# Side-chain replacements in a minibinder against an Inhella ABC transporter substrate-binding protein

The target is an ABC transporter substrate-binding protein from Inhella sp., possibly a single domain of it.

Target sequence: MKTSILRHPSLAALLLALGLGSAQAQNAWIVGQSAPLTGSNAAFGQDIRDGALAYFKSVNAQGGVAGAPIELVTLDDQNQRETAGENTTKLLQTRGLVALFGYASATLSLDAMPQAEKAGVLFFAPFS

Starting binder: SALDEAKEKLKELFKISLDPNSSVAEINKAFPDFLEALVEFRKDVIKSKDFDQMEEFKKERKKLQKENRDEVIERVASS

Here is the predicted structure of the unmutated complex.
């Protein structure tokens, strides 16, 4: 790193500021999700997950984005707000995570959104 | 510019994501489109070393994420 870069964030810090994770994260674009997979509302949570998996599989078959696949990691929150918050904490520790997606309700999103913002990770498509 | 494209795709992603009339297919398409624009923006910043553009994007992202959070909170409060 040259001395002129000391006035600017390092490349790794720049990638984190853009929500792309570390420079090594280009092996895959990891999207995290908390959704009900069991318990109440499980059918809806499974539908969100399965629709995204099918679409990302199609994108990946065409070469992914910038040569890297998009991968979805879904954790079961049983439609419980507290569990969605805990799942979010775990997902934010995932290497290569670039976004959180598809939480099954606004209520399930309440503990997740502040965590994503603090971590500089995009949070999109909360369902209502 | 690559900066402008990344900002516009991010705005569009949030707009589509929050619209109750959006289909799952529209949402799923908007995310890879944004990711591609973001990758091109990242490449442009690395090549040009114009790190002020990163600060501008970061400000827009923070603004949009706050607006997104405020909308979600409002929906919970009015339900």
């Amino acid at each position: 790193m040259k001395t002129s870069i000391l006035r600017h964030p390092s490349l790794a810090a720049l990638l984190l500021a853009l929500g792309l994770g570390s420079a090594q994260a280009q092996n895959a674009w990891i999207v995290g999700q908390s959704a009900p997979l069991t318990g109440s509302n499980a059918a809806f949570g499974q539908d969100i997950r399965d629709g995204a998996l099918a679409y990302f599989k199609s994108v990946n078959a065409q070469g992914g984005v910038a040569g890297a696949p998009i991968e979805l990691v879904t954790l079961d929150d049983q439609n419980q707000r507290e569990t969605a918050g805990e799942n979010t904490t775990k997902l934010l520790q995932t290497r290569g995570l670039v976004a959180l997606f598809g939480y099954a309700s606004a209520t399930l999103s309440l503990d997740a959104m502040p965590q994503a913002e603090k971590a500089g990770v995009l949070f999109f498509a909360p369902f209502s | 510019s690559a900066l402008d494209e990344a900002k516009e795709k991010l705005k569009e992603l949030f707009k589509i994501s929050l619209d109750p009339n959006s289909s799952v297919a529209e949402i799923n398409k908007a995310f890879p489109d944004f990711l591609e624009a973001l990758v091109e923006f990242r490449k442009d910043v690395i090549k040009s070393k114009d790190f002020d553009q990163m600060e501008e994007f970061k400000k827009e992202r923070k603004k949009l994420q706050k607006e997104n959070r405020d909308e979600v909170i409002e929906r919970v409060a009015s339900s």

All structures and binding outcomes here come from computation, and none is an experimental measurement.

## Round 1: F51L

Replacing F51 with leucine in the binder's third helix leaves predicted binding essentially unchanged. The phenylalanine rests against target L14, and the leucine keeps that contact while also reaching target P9. An aromatic ring appears unnecessary here. The starting design remains the parent, the best design so far and the basis for the next round.

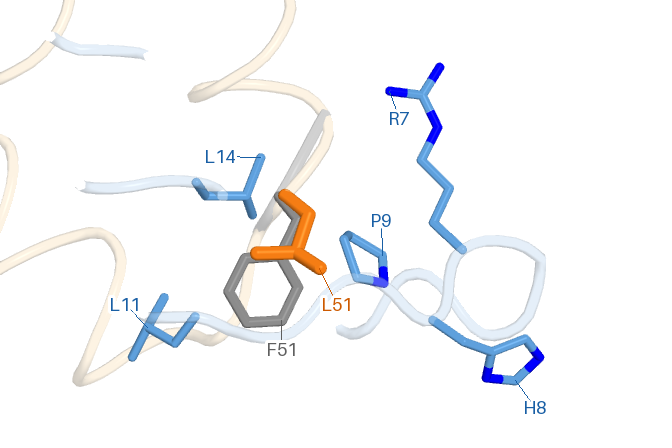
F51L near target P9, L11 and L14, with the old side chain in gray, the new one in orange and target residues in blue. In every panel, a dashed line is a polar contact in that particular model; the text goes by what most predictions agree on, which may be fewer bonds.

## Round 2: F14V

F14V, in the first helix, is predicted to be tolerated. F14 lies against target L122, whereas the shorter valine makes no persistent target contact. Either the ring contributes little, or new contacts from binder F31 to target I70 and binder N68 to target M113 compensate. The parent is retained.

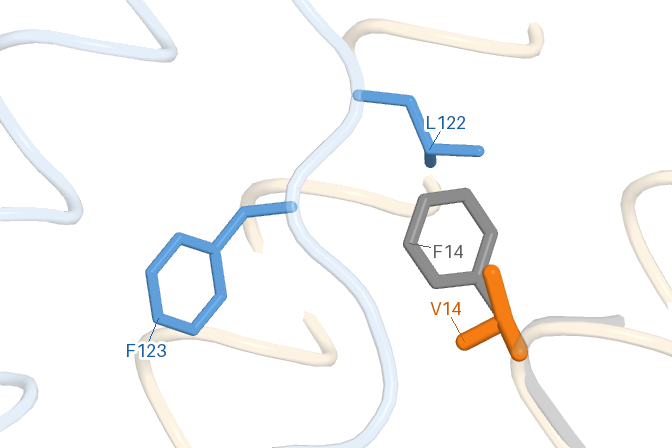
F14V beside target L122 and F123.

## Round 3: S17V and V72D

Together, S17V and V72D are expected to reduce affinity sharply, and both are discarded. In the parent, S17 of the first helix touches target A125, and V72 of the third sits among target A106, M113 and P126. The variant cannot be placed reliably on the target, so its contacts are unknown. Burying a charged aspartate in a nonpolar patch is a plausible cause, but the loss of the serine may also matter.

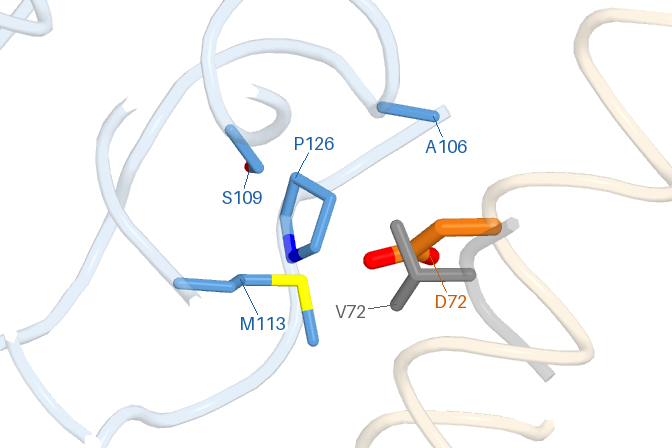
V72D with target A106, S109, M113 and P126.

## Round 4: K49L

The loop replacement K49L ranks far worse than the parent and is dropped. Neither side chain holds a lasting contact with the target. Elsewhere, binder L38 and R42 lose target L20, and binder I27 trades target F124 for F101. The effect may be indirect, as local contacts do not account for it.

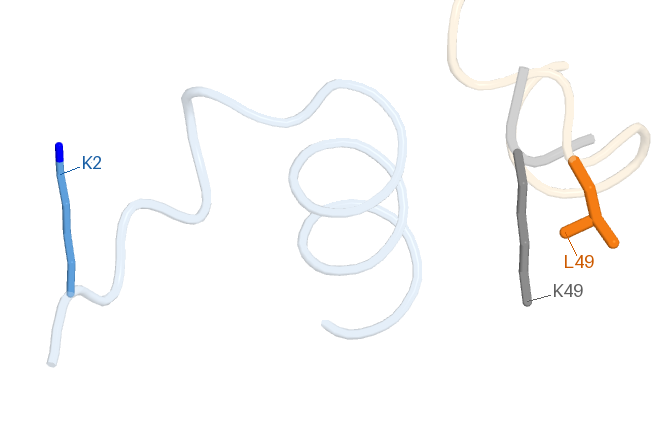
K49L and target K2.

## Round 5: V39M

Predicted binding is greatly reduced by V39M in the second helix, so valine stays. Both residues contact target W29 and A66. With methionine, binder I27 loses target F124 while binder L10 and F14 gain it. The longer side chain may fit its site poorly and shift the helices, although the contacts do not establish this.

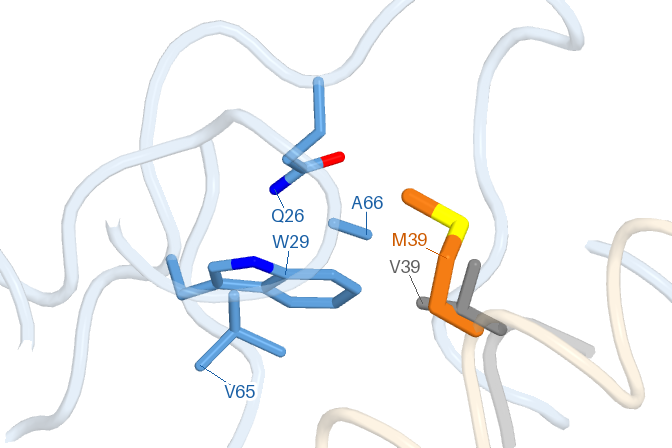
V39M among target Q26, W29, V65 and A66.

## Round 6: R42T and F51Y

The combination of R42T and F51Y scores below the parent and is not kept. R42, in the second helix, lies along target L18 and L20, while threonine meets target L11 and L14 instead. Y51 only grazes target L14, which F51 contacts more fully, and binder F14 and I27 lose target L122 and F124, respectively. A shorter side chain at 42 or an added hydroxyl at 51 could disturb packing on this leucine-rich segment, but their effects cannot be separated.

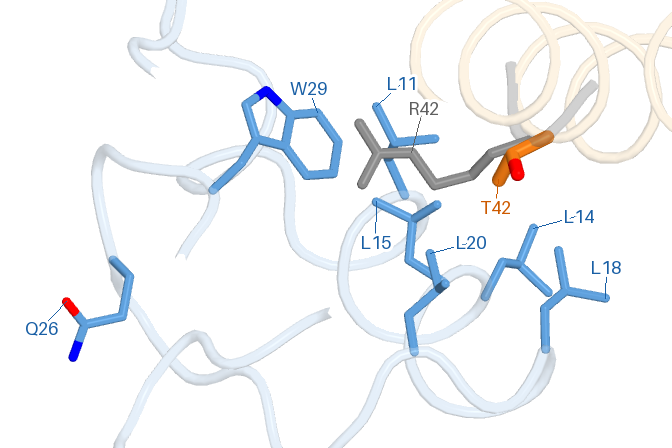
R42T with target L11, L14, L18 and L20.

## Round 7: F41L

F41L, in the second helix, ranks about level with the parent, which stays in place. Neither residue engages the target consistently in this comparison, which may explain the tolerance. Binder Q65 gains a contact with target E117 and a hydrogen bond to the backbone of target F123, while binder L38 loses target L20.

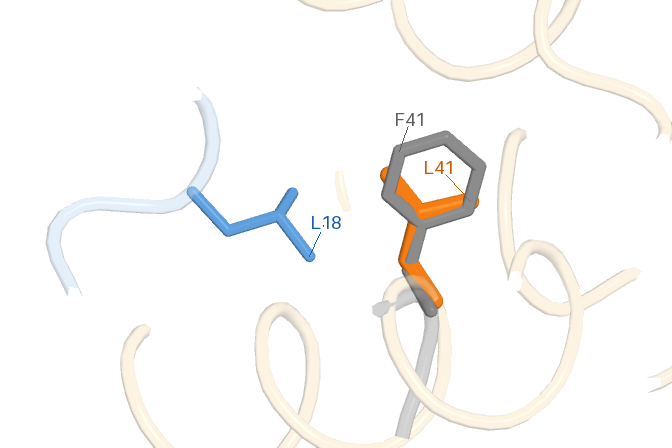
F41L near target L18.

## Round 8: N28V

N28V, in the second helix, is expected to enhance affinity. The asparagine sits against target A52 and Y55. Valine keeps both and adds target F101, and nearby binder V24 gains target I48. This part of the target is largely hydrophobic, so a nonpolar side chain probably suits it better than an amide, which is costly to bury without hydrogen-bond partners. The variant becomes the parent.

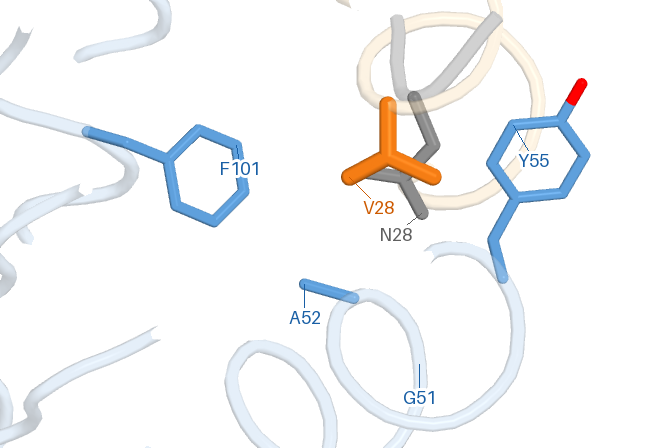
N28V among target G51, A52, Y55 and F101.

## Round 9: I46R and K58A

Predicted binding is about the same with I46R and K58A. In the current parent, I46 of the second helix touches target L14, and K58 of the third touches target A17. R46 instead contacts target A17 and hydrogen-bonds to its backbone, while A58 is out of regular contact. These changes may offset each other, and neither replacement is carried forward.

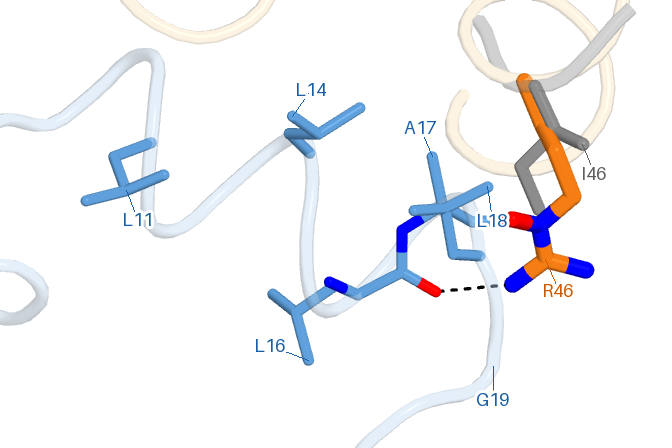
I46R with target L14, L16, A17 and L18.

## Round 10: P32M

P32M, in the second helix, is predicted to be tolerated but brings no clear gain. Proline contacts target Y55, V59 and I70, and methionine exchanges Y55 for F56. Nearby, binder F31 loses target F56 and binder L35 loses target I70, suggesting that the long side chain redistributes packing without improving it. The parent is unchanged.

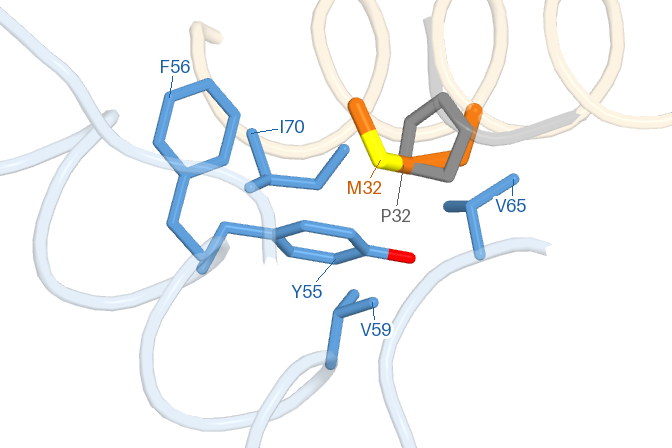
P32M among target Y55, F56, V59 and I70.

## Round 11: P32V

With P32V, predicted binding is improved. Valine keeps the proline's contacts with target Y55 and V59 and trades I70 for F56. Binder V24 gains target G51 and A52, and binder F31 gains target L122, although binder N68 loses its hydrogen bond to the backbone of target F123. Removing a proline restores a backbone NH to the helix, but methionine does that too without benefit, so compact size probably matters as well. V32 joins V28 in the new parent.

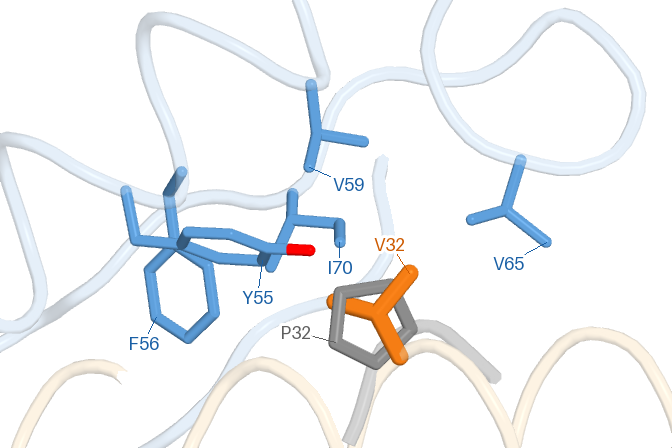
P32V among target Y55, F56, V59 and I70.

## Round 12: F14L and F57L

The pair F14L and F57L ranks better than the parent. Position 14 switches from target L122 to F124, while position 57, in the third helix, has no sustained target contact before or after. Binder S17 gains a hydrogen bond to the backbone of target A125. Binder R61 gives up a hydrogen bond to target G120 and takes over the salt bridge to target E117 from binder R69. The smaller side chains may let the helices settle differently, but neither can be credited alone. Both enter the parent.

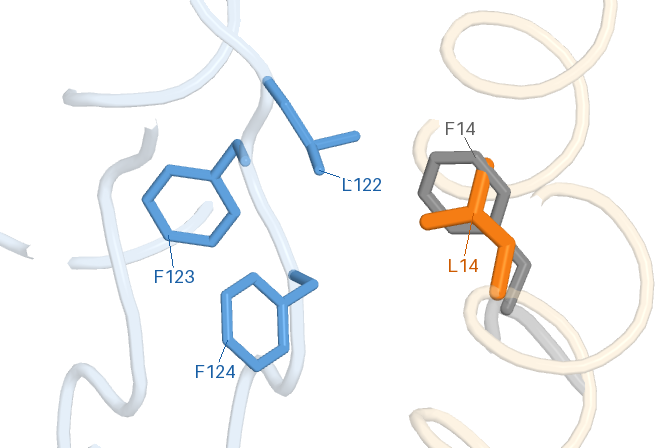
F14L beside target L122, F123 and F124.

## Round 13: L14F and V28W

L14F with V28W is predicted to be severely damaging, and the pair is rejected. Position 14 returns from target F124 to L122. Tryptophan keeps the valine's contacts with target A52, Y55, F56 and F101 and adds V31 and F124. However, binder V24 loses target I48 and A52, and binder L18 loses target P126. The bulky indole may push its neighbors off the surface, though the reversion at 14 could share the blame.

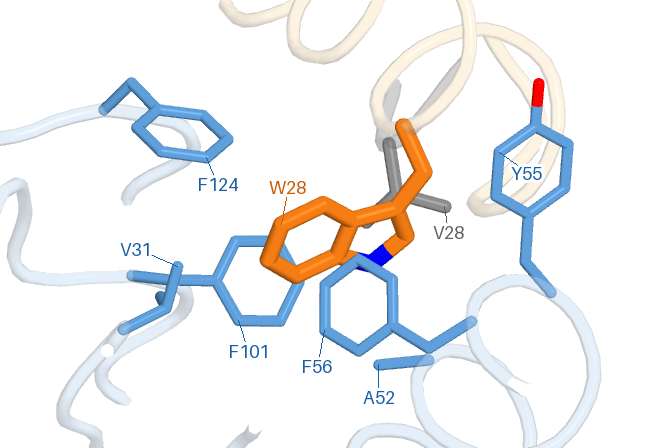
V28W among target V31, A52, Y55, F56, F101 and F124.

## Round 14: F31Y and R69V

A variant carrying F31Y and R69V scores about level with the parent and is not adopted. In the second helix, Y31 retains the phenylalanine's contacts with target V31, A99, L122 and F124 but loses F56. In the third, V69 touches target M113 as arginine does, while binder V72 and I73 lose target L110. Keeping a ring at 31 and a nonpolar contact at 69 may be enough to preserve the fit.

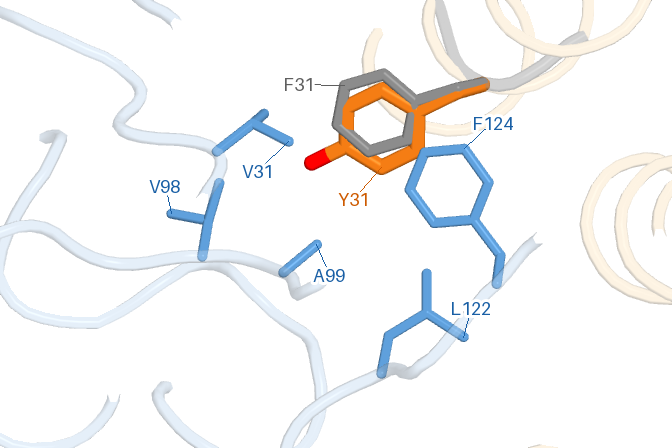
F31Y with target V31, A99, L122 and F124, with the old binder laid onto the new pose.

## Round 15: V28L

V28L leaves predicted binding much as it is, and the parent keeps valine. Leucine holds target A52, Y55, F56 and F101 and extends to F124. In exchange, binder V24 loses target I48, and binder K29 and V32 lose target Y55. The site appears to accept either aliphatic residue, with the extra reach perhaps balanced by looser packing nearby.

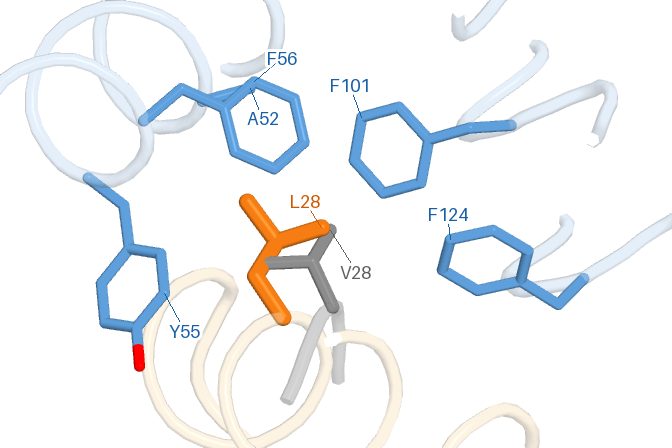
V28L among target A52, Y55, F56, F101 and F124.

## Round 16: I27Y and Q65R

Combining I27Y and Q65R is expected to reduce affinity greatly, so neither is kept. I27, in the second helix, nestles against target F124, A125 and F127. Tyrosine keeps only F127 of these, turning to target F101 and G102 and hydrogen-bonding to the G102 backbone. In the third helix, Q65 hydrogen-bonds to the backbone of target F123, whereas arginine touches target E117 instead. Binder S17 also loses its bond to target A125. A weakened hold on target F123 to A125 is a likely cause, to which either replacement could contribute.

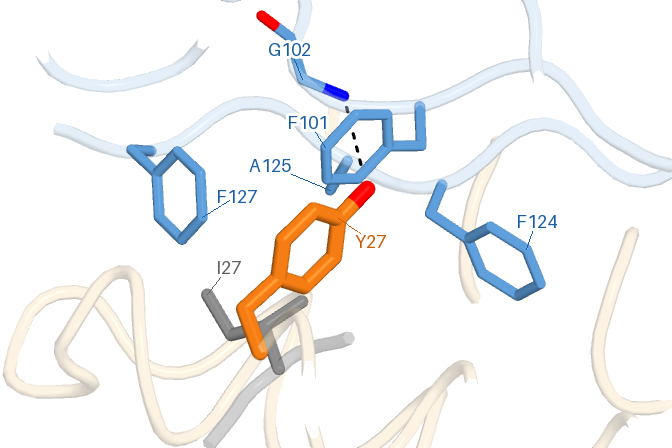
I27Y with target F101, G102, F124, A125 and F127.

## Round 17: R42K and K62R

The conservative replacements R42K and K62R are predicted to be tolerated, and the parent stands. R42 now only brushes target W29, and lysine has similarly faint contact with target L18 and L20. Position 62, in the third helix, touches target E117 with either residue. Both positions keep a long, positively charged side chain, which probably explains the similar result.

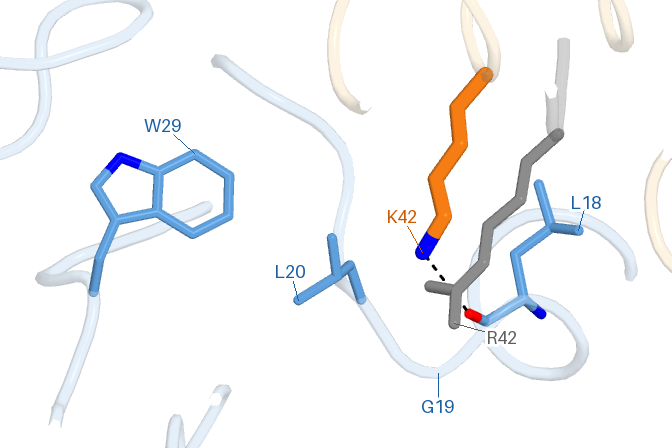
R42K near target L18, G19, L20 and W29.

## Round 18: V32S

V32S ranks about the same as the parent and is not carried forward. Serine keeps target Y55 but gives up the valine's contacts with F56 and V59. Those contacts therefore seem dispensable. Taken with the proline and methionine variants, this suggests that a small residue with a free backbone NH matters more here than hydrophobicity.

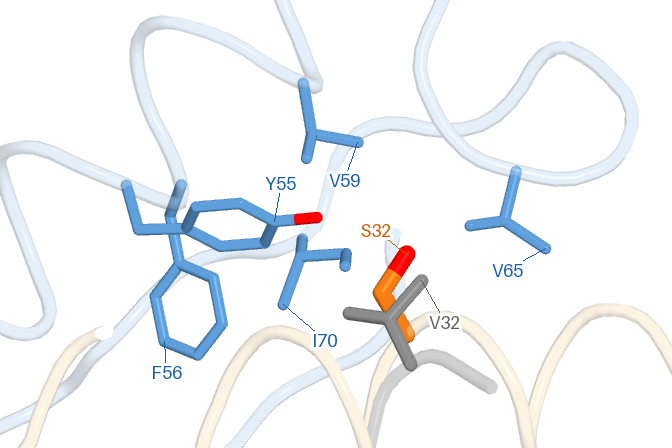
V32S among target Y55, F56, V59 and I70.

## Final design

The best design is the parent from round 12, carrying F14L, N28V, P32V and F57L. It ranks far better than the starting binder, and its interface is predicted with confidence.

Final binder: SALDEAKEKLKELLKISLDPNSSVAEIVKAFVDFLEALVEFRKDVIKSKDFDQMEELKKERKKLQKENRDEVIERVASS

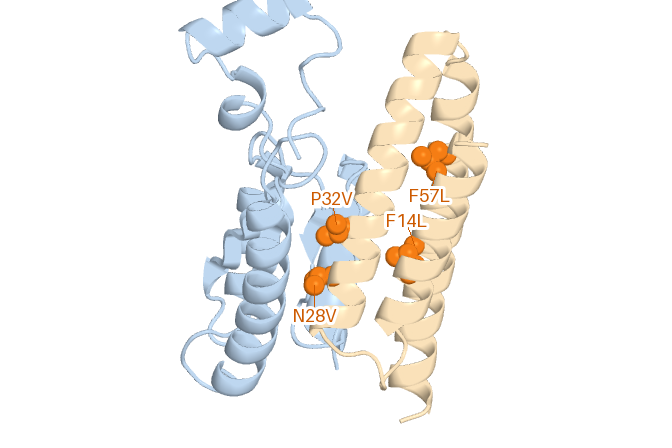
The final complex, with the target in pale blue, the binder in pale orange and side chains that differ from the start as orange spheres.

## What the predictions favor against this target

The modelled interface centers on the binder's second helix, where V24, I27, V28, F31, V32, L35 and V39 cover a broad hydrophobic surface. The predictions favor valine or leucine at binder 28, facing target A52, Y55, F56 and F101, and a small residue other than proline at 32, beside target Y55. Valine is preferred to methionine at 39, against target W29 and A66. An aromatic ring at 31 sits against target V31, A99, L122 and F124, though only aromatic residues are tested there.

The flanking helices hold the target's F123 to P126 segment through nonpolar L13, L14, L18 and V72, with S17 and Q65 hydrogen-bonding to its backbone. Binder R61 pairs with target E117. The best-ranked design has leucine at both 14 and 57, a benefit seen only for the pair. Binder positions 41 and 51 accept leucine in place of phenylalanine without a clear gain.

The predictions argue against methionine at 39 and leucine at 49. Bulky rings at 27 or 28, aspartate at 72, valine at 17, arginine at 65, threonine at 42 and tyrosine at 51 also warrant caution, although each appears only in a poorly ranked pair. Overall, the models favor compact side chains in the center of the interface that leave neighboring contacts and hydrogen bonds to the target's backbone intact.